Mutating a minibinder against a bacterial YcgL domain-containing protein

The starting design is an 81-residue helical minibinder that lays its first and third helices against a bacterial YcgL domain-containing protein. All structures and binding outcomes here come from computation rather than experiment.

Target sequence: MRIYIFKSDANKELRAFSDDPSGTKLPGQFRPWHAFGVIAAGKSPPHRLPRDQIEKAIGDRGFQLWRMKPKLETA

Starting binder: SIEELESEQTELLELMQKQFSKKIKSKRKKRKLRRLVRKLKRKLRRIAKKYAGLEGGYDKAQEEMFDLMEDVQDEMAALAQ

Predicted starting complex, target first:
Amino acid sequence: MRIYIFKSDANKELRAFSDDPSGTKLPGQFRPWHAFGVIAAGKSPPHRLPRDQIEKAIGDRGFQLWRMKPKLETA
Amino acid sequence: SIEELESEQTELLELMQKQFSKKIKSKRKKRKLRRLVRKLKRKLRRIAKKYAGLEGGYDKAQEEMFDLMEDVQDEMAALAQ
């Protein structure tokens, strides 16, 4: 299963995983969603997130939400 | 492989271009979007070459490509305003 990673324009710290590149399954309250990454089948997502849990959530409800901690980069 | 990673990110970049192009009415801004996409395809290729054959290179390439795509998404959204 290919997994797409989305960023919410309504909430810049909010990310989502879904198997649908259109993002139609994602919660509408955080629209618009924009896919920015693709994780190939059998590959690990970034930030050591558990792929198995993400796939289970996608199977159960069509998506998995994830809140990214803000990057505190000064340079 | 990193080549598959680059190919998949390029496909997604093209999908992003189509989605934002629908929101942009200005021909000038649409031209900027096309230039931005072309520039980013070259950057994705450079990242893939940078980490090709390196130990742990796939993970590093993935992180850099995702960071790049997130920055681009912000630029595209600004063009669509």

Helix 1 follows the target strand from His34 to Val38 and forms a salt bridge with target Arg2. Helix 3 covers a hydrophobic patch around target Ile5, Phe36 and Pro46, and pairs acidic side chains with target Lys7, Lys12 and Arg15. Below, residues belong to the binder unless identified as the target's, and each candidate is made from, and compared with, the best design so far.

Is Phe66→Lys + Asp67→Ser an upgrade over the starting design?

Result: No, it is a large predicted downgrade. Phe66 in helix 3 covered target Ile5, Phe36, Gly37, Ile39 and Pro46, while Asp67 had no stable contact. The candidate cannot be placed reliably on the target, plausibly because lysine brings a charge to a hydrophobic patch.

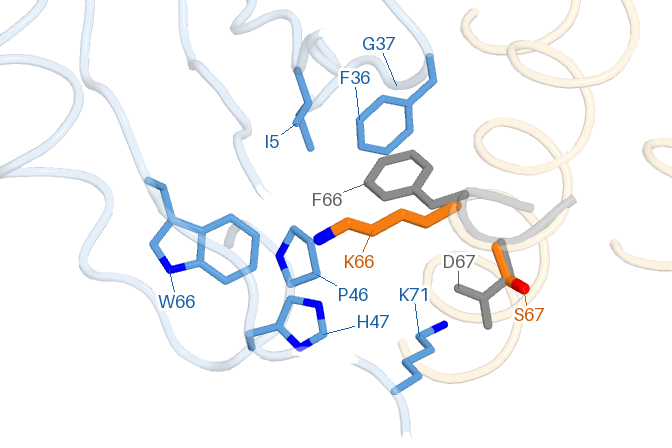
Phe66→Lys + Asp67→Ser laid onto the earlier pose, with old side chains gray, new ones orange, and target residues including Ile5, Phe36 and Pro46 blue. Only one of the repeated predictions is pictured each time, with dashes for its possible hydrogen bonds; some don't hold up in repeat predictions, and the text doesn't count them.

Does the Glu8→Asp + Phe20→His candidate bind more tightly?

Result: Yes, it is predicted to, and both helix 1 mutations are kept. Glu8 rested against target Val38 and Ala40; the shorter Asp8 still touches that valine and forms a salt bridge with target Arg2. His20 only grazes target His34, where Phe20 packed. The new charge pair may explain the gain, though neither mutation is tested alone.

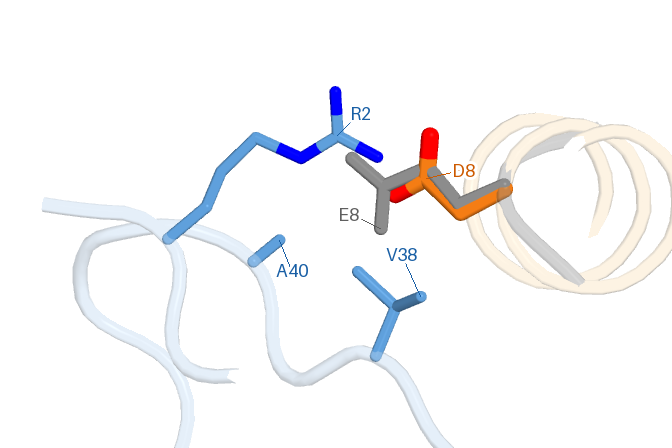
Glu8→Asp beside target Arg2, Val38 and Ala40.

Would Asp8→Glu + Glu70→Gln make a stronger or weaker binder?

Result: Weaker, by prediction. Position 8 gives up its salt bridge to target Arg2, and in helix 3 the bridge from position 70 to target Arg15 becomes a hydrogen bond. Either lost charge pair could be responsible.

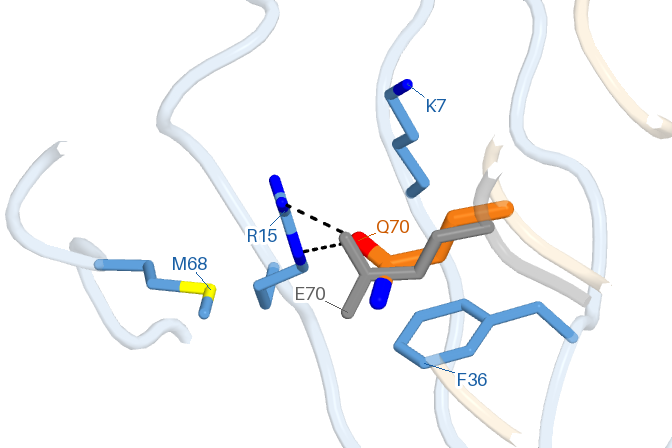
Glu70→Gln beside target Lys7, Arg15 and Phe36.

True or false: Phe66→Ile strengthens binding?

Result: True, predicted binding improves, and Ile66 is kept. It still contacts target Ile5, Phe36, Gly37 and Pro46, though no longer target Val38 or Ile39, and Glu70 gains a salt bridge to target Lys7. Some packing is lost elsewhere too, so the smaller hydrophobic side chain may help by letting the helix sit better.

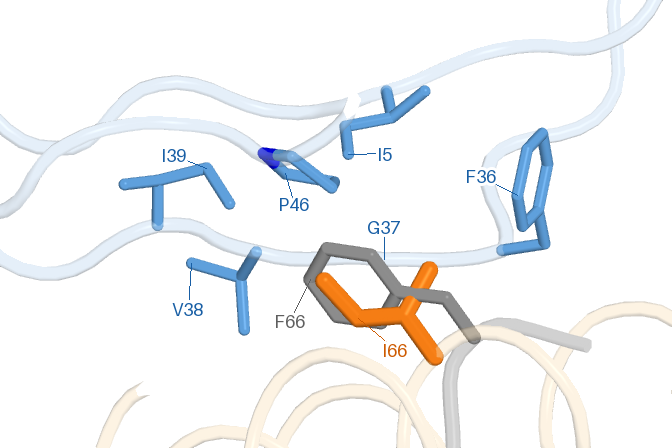
Phe66→Ile among target Ile5, Phe36, Gly37 and Pro46.

True or false: with Glu4→Ser + Leu12→Asn, the binder no longer binds as well?

Result: True, it is predicted to bind far less well. Position 4 has no lasting contact in either form. Leu12 in helix 1 lay against target Tyr4, Phe36, Gly37 and Val38, whereas Asn12 offers only a hydrogen bond to the backbone of target Phe36, probably a poor exchange for nonpolar packing.

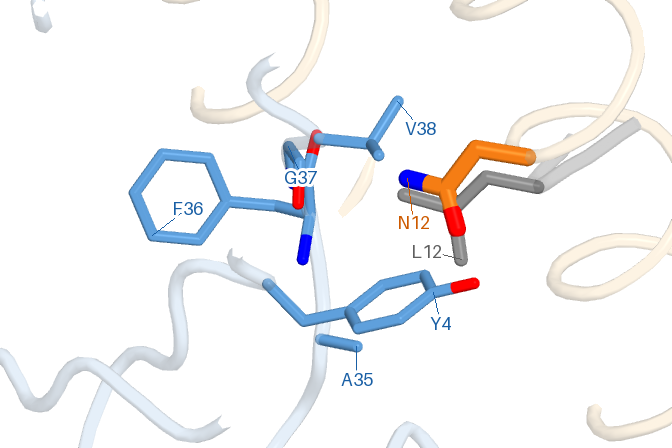
Leu12→Asn beside target Tyr4 and Ala35 to Val38.

Could you say whether Asp8→Ala + Gln19→Lys is a favorable change?

Result: It is predicted to be unfavorable. Ala8 touches target Val38 but cannot pair with target Arg2. Lys19 adds a hydrogen bond to the backbone of target Trp33 from a previously idle position, which apparently does not compensate.

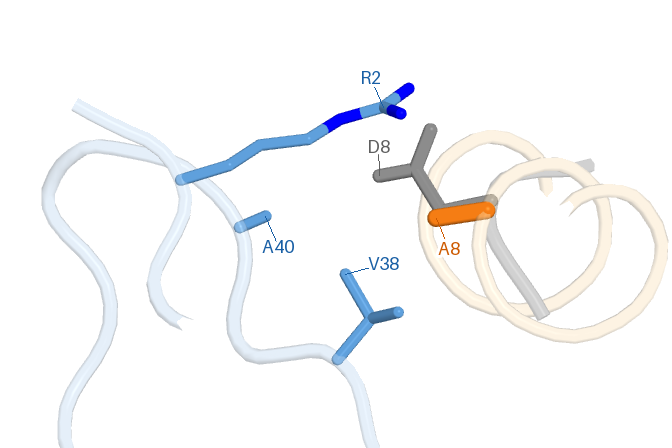
Asp8→Ala near target Arg2, Val38 and Ala40.

Is Glu11→Tyr an upgrade over the best design so far?

Result: No, it is a predicted downgrade. Glu11 in helix 1 formed a salt bridge with target Arg2, and tyrosine finds no consistent partner. Other contacts shift as well, but this single mutation suggests that the negative charge is useful here.

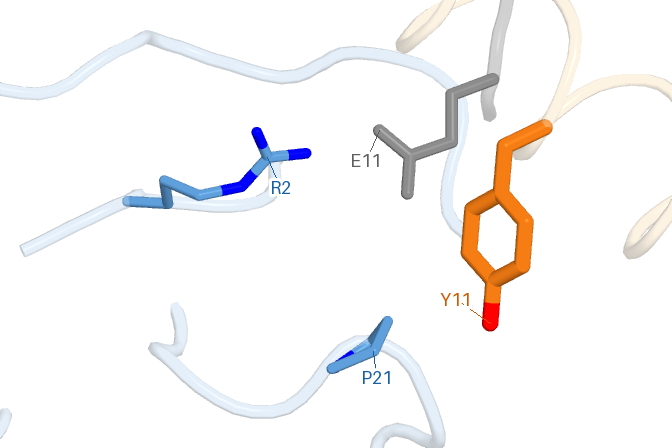
Glu11→Tyr near target Arg2 and Pro21.

Does the Leu12→Ser + Gln62→Tyr candidate bind more tightly?

Result: No, its computed binding is far weaker. The mutations replace Leu12, which packed on the target strand, and Gln62 in helix 3, which hydrogen-bonded to the backbone of target Ser44. No dependable bound structure emerges, and either loss could matter.

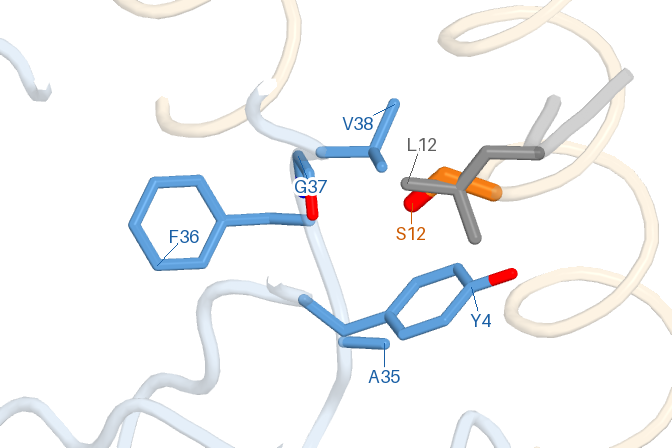
Leu12→Ser beside target Tyr4 and Ala35 to Val38.

Would Met69→Ile + Glu70→Asp give a stronger or weaker binder?

Result: Weaker, as modelled. Ile69 packs against target Phe36, which Met69 only brushed. Asp70 keeps the salt bridge to target Lys7 but loses the one to target Arg15, suggesting that this position needs reach as well as charge.

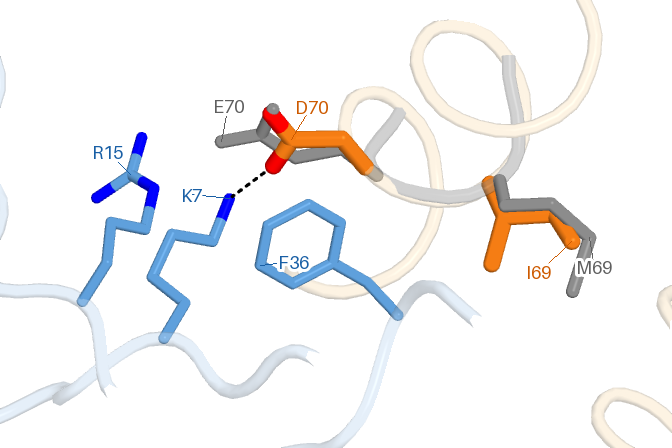
Met69→Ile + Glu70→Asp with target Lys7, Arg15 and Phe36.

True or false: Leu12→Tyr + Met16→Leu strengthens binding?

Result: False; predicted binding gets much weaker. Leu12 sat against the target strand, while Met16 lightly touched target Ala35 and Phe36. A tyrosine ring may be too bulky at position 12, but there is no trustworthy pose in which to check this.

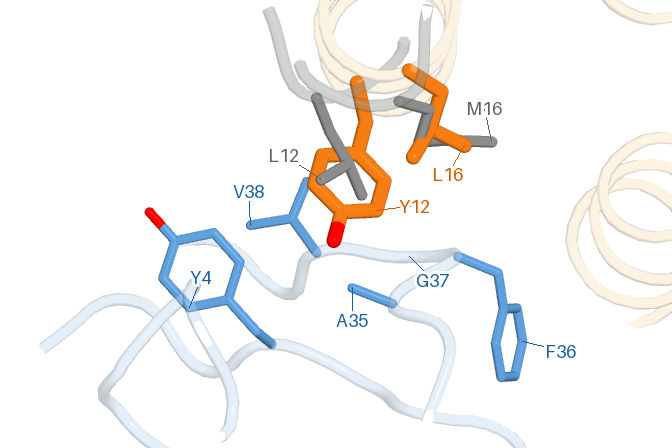
Leu12→Tyr + Met16→Leu beside target Tyr4 and Ala35 to Val38.

True or false: with Leu12→Asn + Tyr58→Gln, binding falls below that of the best design so far?

Result: True, it is predicted to fall far below. The candidate gives up the leucine facing the target strand and the helix 3 ring that leaned on target Lys43, and its placement is uncertain. Asn12 also appeared in an earlier steep decline, making it the likelier cause.

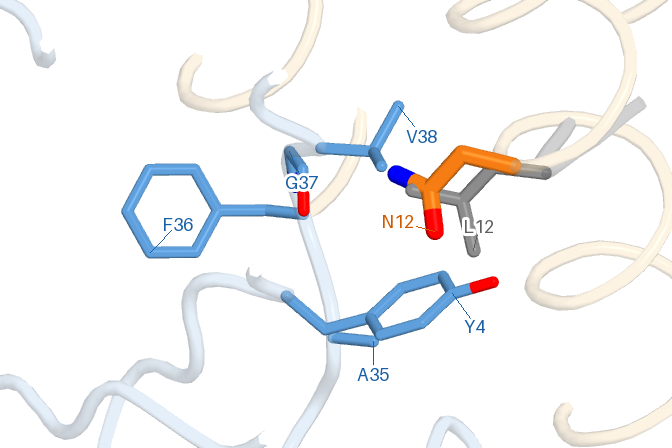
Leu12→Asn with target Tyr4, Phe36, Gly37 and Val38.

Would you call Glu11→Asp + Leu12→Ala favorable for binding?

Result: No, the prediction is unfavorable. Asp11 retains the salt bridge to target Arg2, but Ala12 reaches only target Gly37. In helix 3, Gln62 lets go of target Ser44 and Glu70 of target Lys7. These contacts do not single out either mutation.

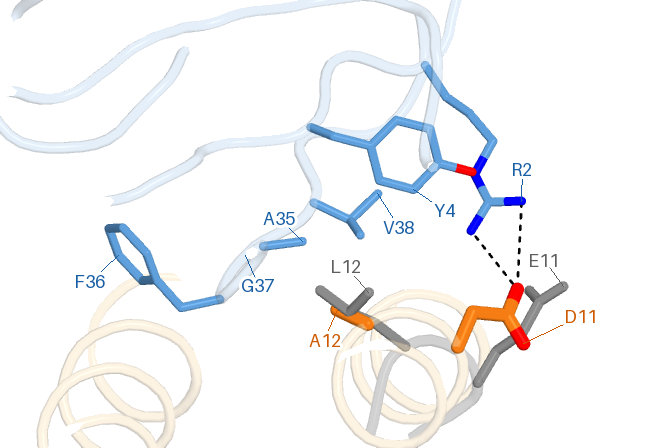
Glu11→Asp + Leu12→Ala with target Arg2, Tyr4 and Ala35 to Val38.

Is Leu12→Ala alone an upgrade?

Result: No, it is a predicted sideways move, so Leu12 stays. Ala12 keeps contact with target Phe36 and Gly37 but loses target Tyr4 and Val38, which Glu11 and Asp8 respectively pick up. A small nonpolar residue seems tolerated, implicating Asp11, alone or in combination, in the previous decline.

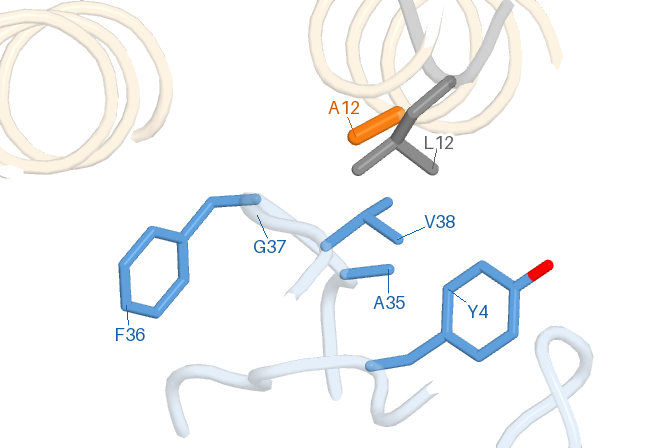
Leu12→Ala beside target Tyr4 and Ala35 to Val38.

Does the Leu12→Phe + Ile66→Glu candidate hold the target more tightly?

Result: No, far less tightly in the prediction. Both original side chains packed around target Phe36 and Gly37, and the candidate has no convincing docked position. A charge on the hydrophobic patch, a large ring against the strand, or both could explain this.

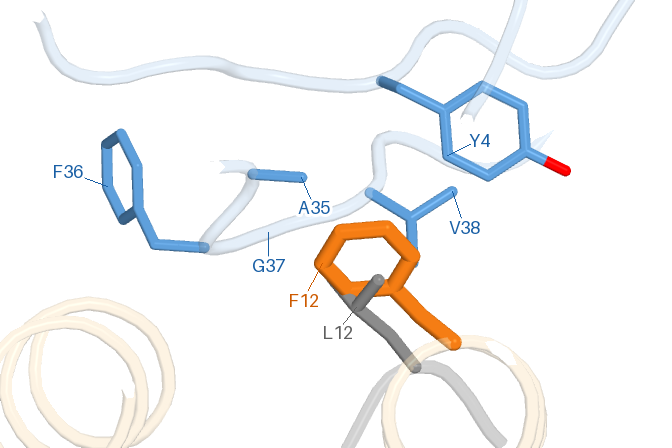
Leu12→Phe beside target Tyr4 and Ala35 to Val38.

With Leu12→Ala + Gln73→Asn, is the binder stronger or weaker?

Result: Stronger, by prediction, and both mutations are carried forward. In helix 3, Gln73 lay against target His34, while the shorter Asn73 meets target Phe36. Ala12 touches only target Gly37, but Leu15 now reaches target Tyr4 and Ala35. Since Ala12 alone made little difference, the gain probably depends on Asn73.

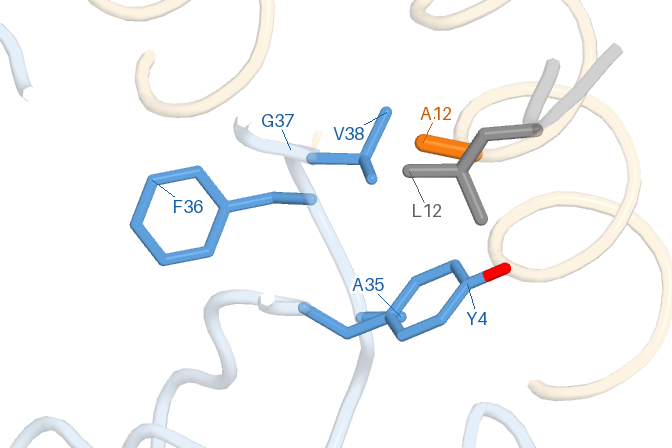
Leu12→Ala with target Tyr4, Ala35, Phe36 and Gly37.

True or false: Ala12→Val + Val37→Ala strengthens binding?

Result: True, modelled binding improves, and both are kept. Position 12 expands from touching just target Gly37 to covering target Tyr4 and Ala35 through Val38, although Leu15 loses its recent contacts. Binder position 37, in helix 2, has no regular target contact either way, so the compact, branched Val12 is the more plausible contributor.

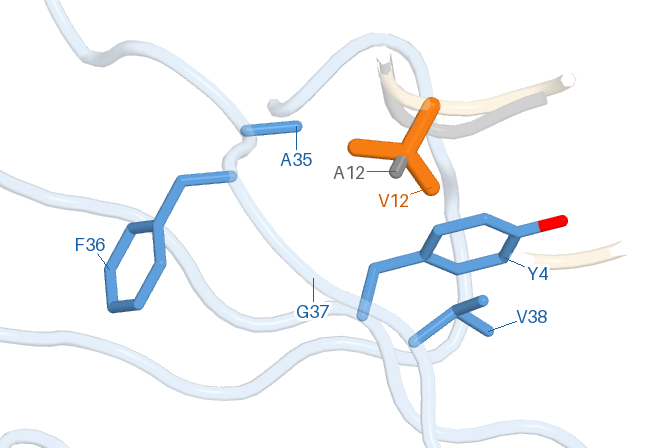
Ala12→Val beside target Tyr4 and Ala35 to Val38.

True or false: with Leu15→Met, the binder no longer binds as well?

Result: False; it is expected to bind about as well, and Leu15 stays. Leucine skimmed target Pro21, while methionine packs against both that proline and target Tyr4. Glu11 loses its hydrogen bond to the same tyrosine, perhaps cancelling the benefit.

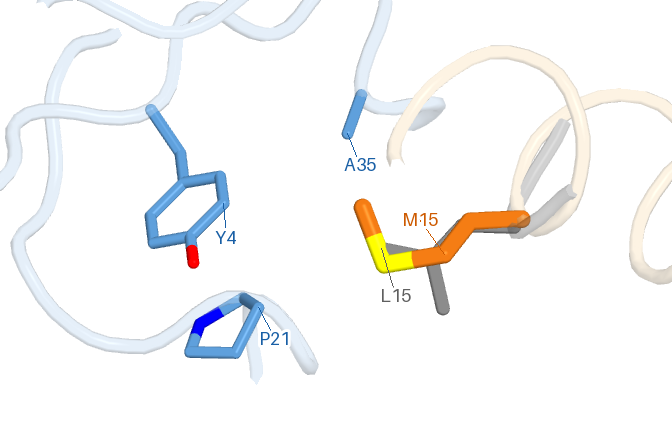
Leu15→Met near target Tyr4, Pro21 and Ala35.

Could you say whether Met69→Val + Asp74→Lys is favorable?

Result: It is predicted to be strongly unfavorable. Val69 preserves contact with target Phe36, but the salt bridge from Asp74 to target Lys7 gives way to neighboring positive charges. Repulsion may unsettle helix 3, which also loses contacts with target Ser44, Pro46 and His47.

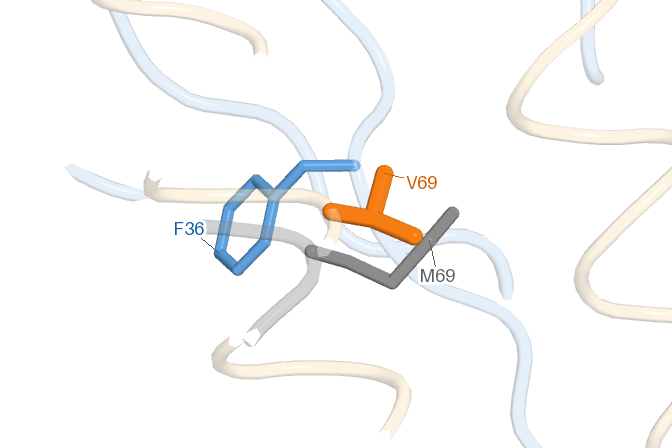
Met69→Val beside target Phe36.

Is Glu11→Lys + Ile66→Met an upgrade over the best design so far?

Result: No, it is a large computed downgrade. Met66 still covers the hydrophobic patch that Ile66 occupied. Lys11 loses both the salt bridge to target Arg2 and the hydrogen bond to target Tyr4, so the charge reversal is the more likely cause.

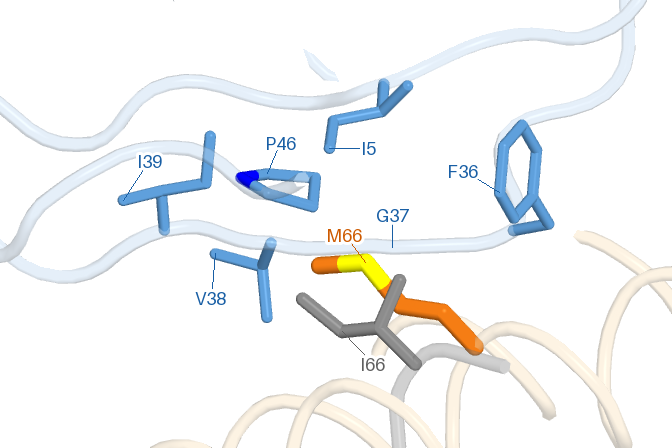
Ile66→Met among target Ile5, Phe36, Gly37 and Pro46.

The best design overall is: SIEELESDQTEVLELMQKQHSKKIKSKRKKRKLRRLARKLKRKLRRIAKKYAGLEGGYDKAQEEMIDLMEDVNDEMAALAQ

It carries Glu8→Asp + Leu12→Val + Phe20→His + Val37→Ala + Phe66→Ile + Gln73→Asn. Its interface is modelled with confidence, and its predicted binding is far better than that of the starting design.

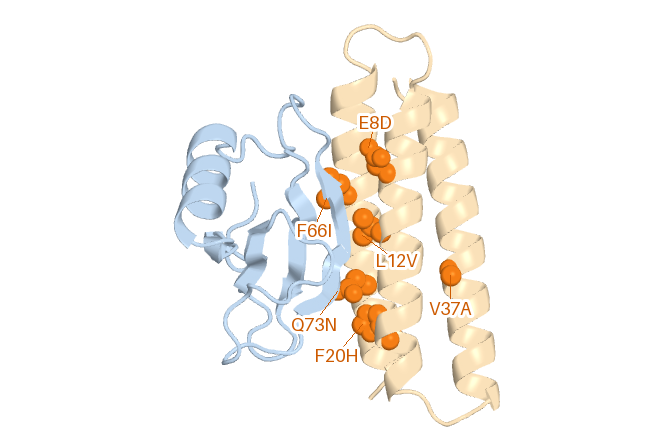
The final complex, with the target pale blue, the binder pale orange and the side chains that differ from the start as orange spheres.

What does this target want from a binder?

The predictions favor a nonpolar center around target Phe36 and Gly37, carried by binder positions 12 and 66. Isoleucine outperforms phenylalanine at 66. At 12, leucine and alanine are comparable, and valine appears in the best design. Met16, Met69 and Asn73 add packing around target Phe36, with asparagine apparently preferred to glutamine at 73.

Around that center, the predictions favor acids of suitable length facing the target's basic residues: Asp8 and Glu11 for target Arg2, Glu70 for target Arg15, and Asp74 for target Lys7. They disfavor candidates that neutralize or reverse these charges, put a charge at 66, or place a polar or aromatic side chain at 12, although most of that evidence comes from paired mutations.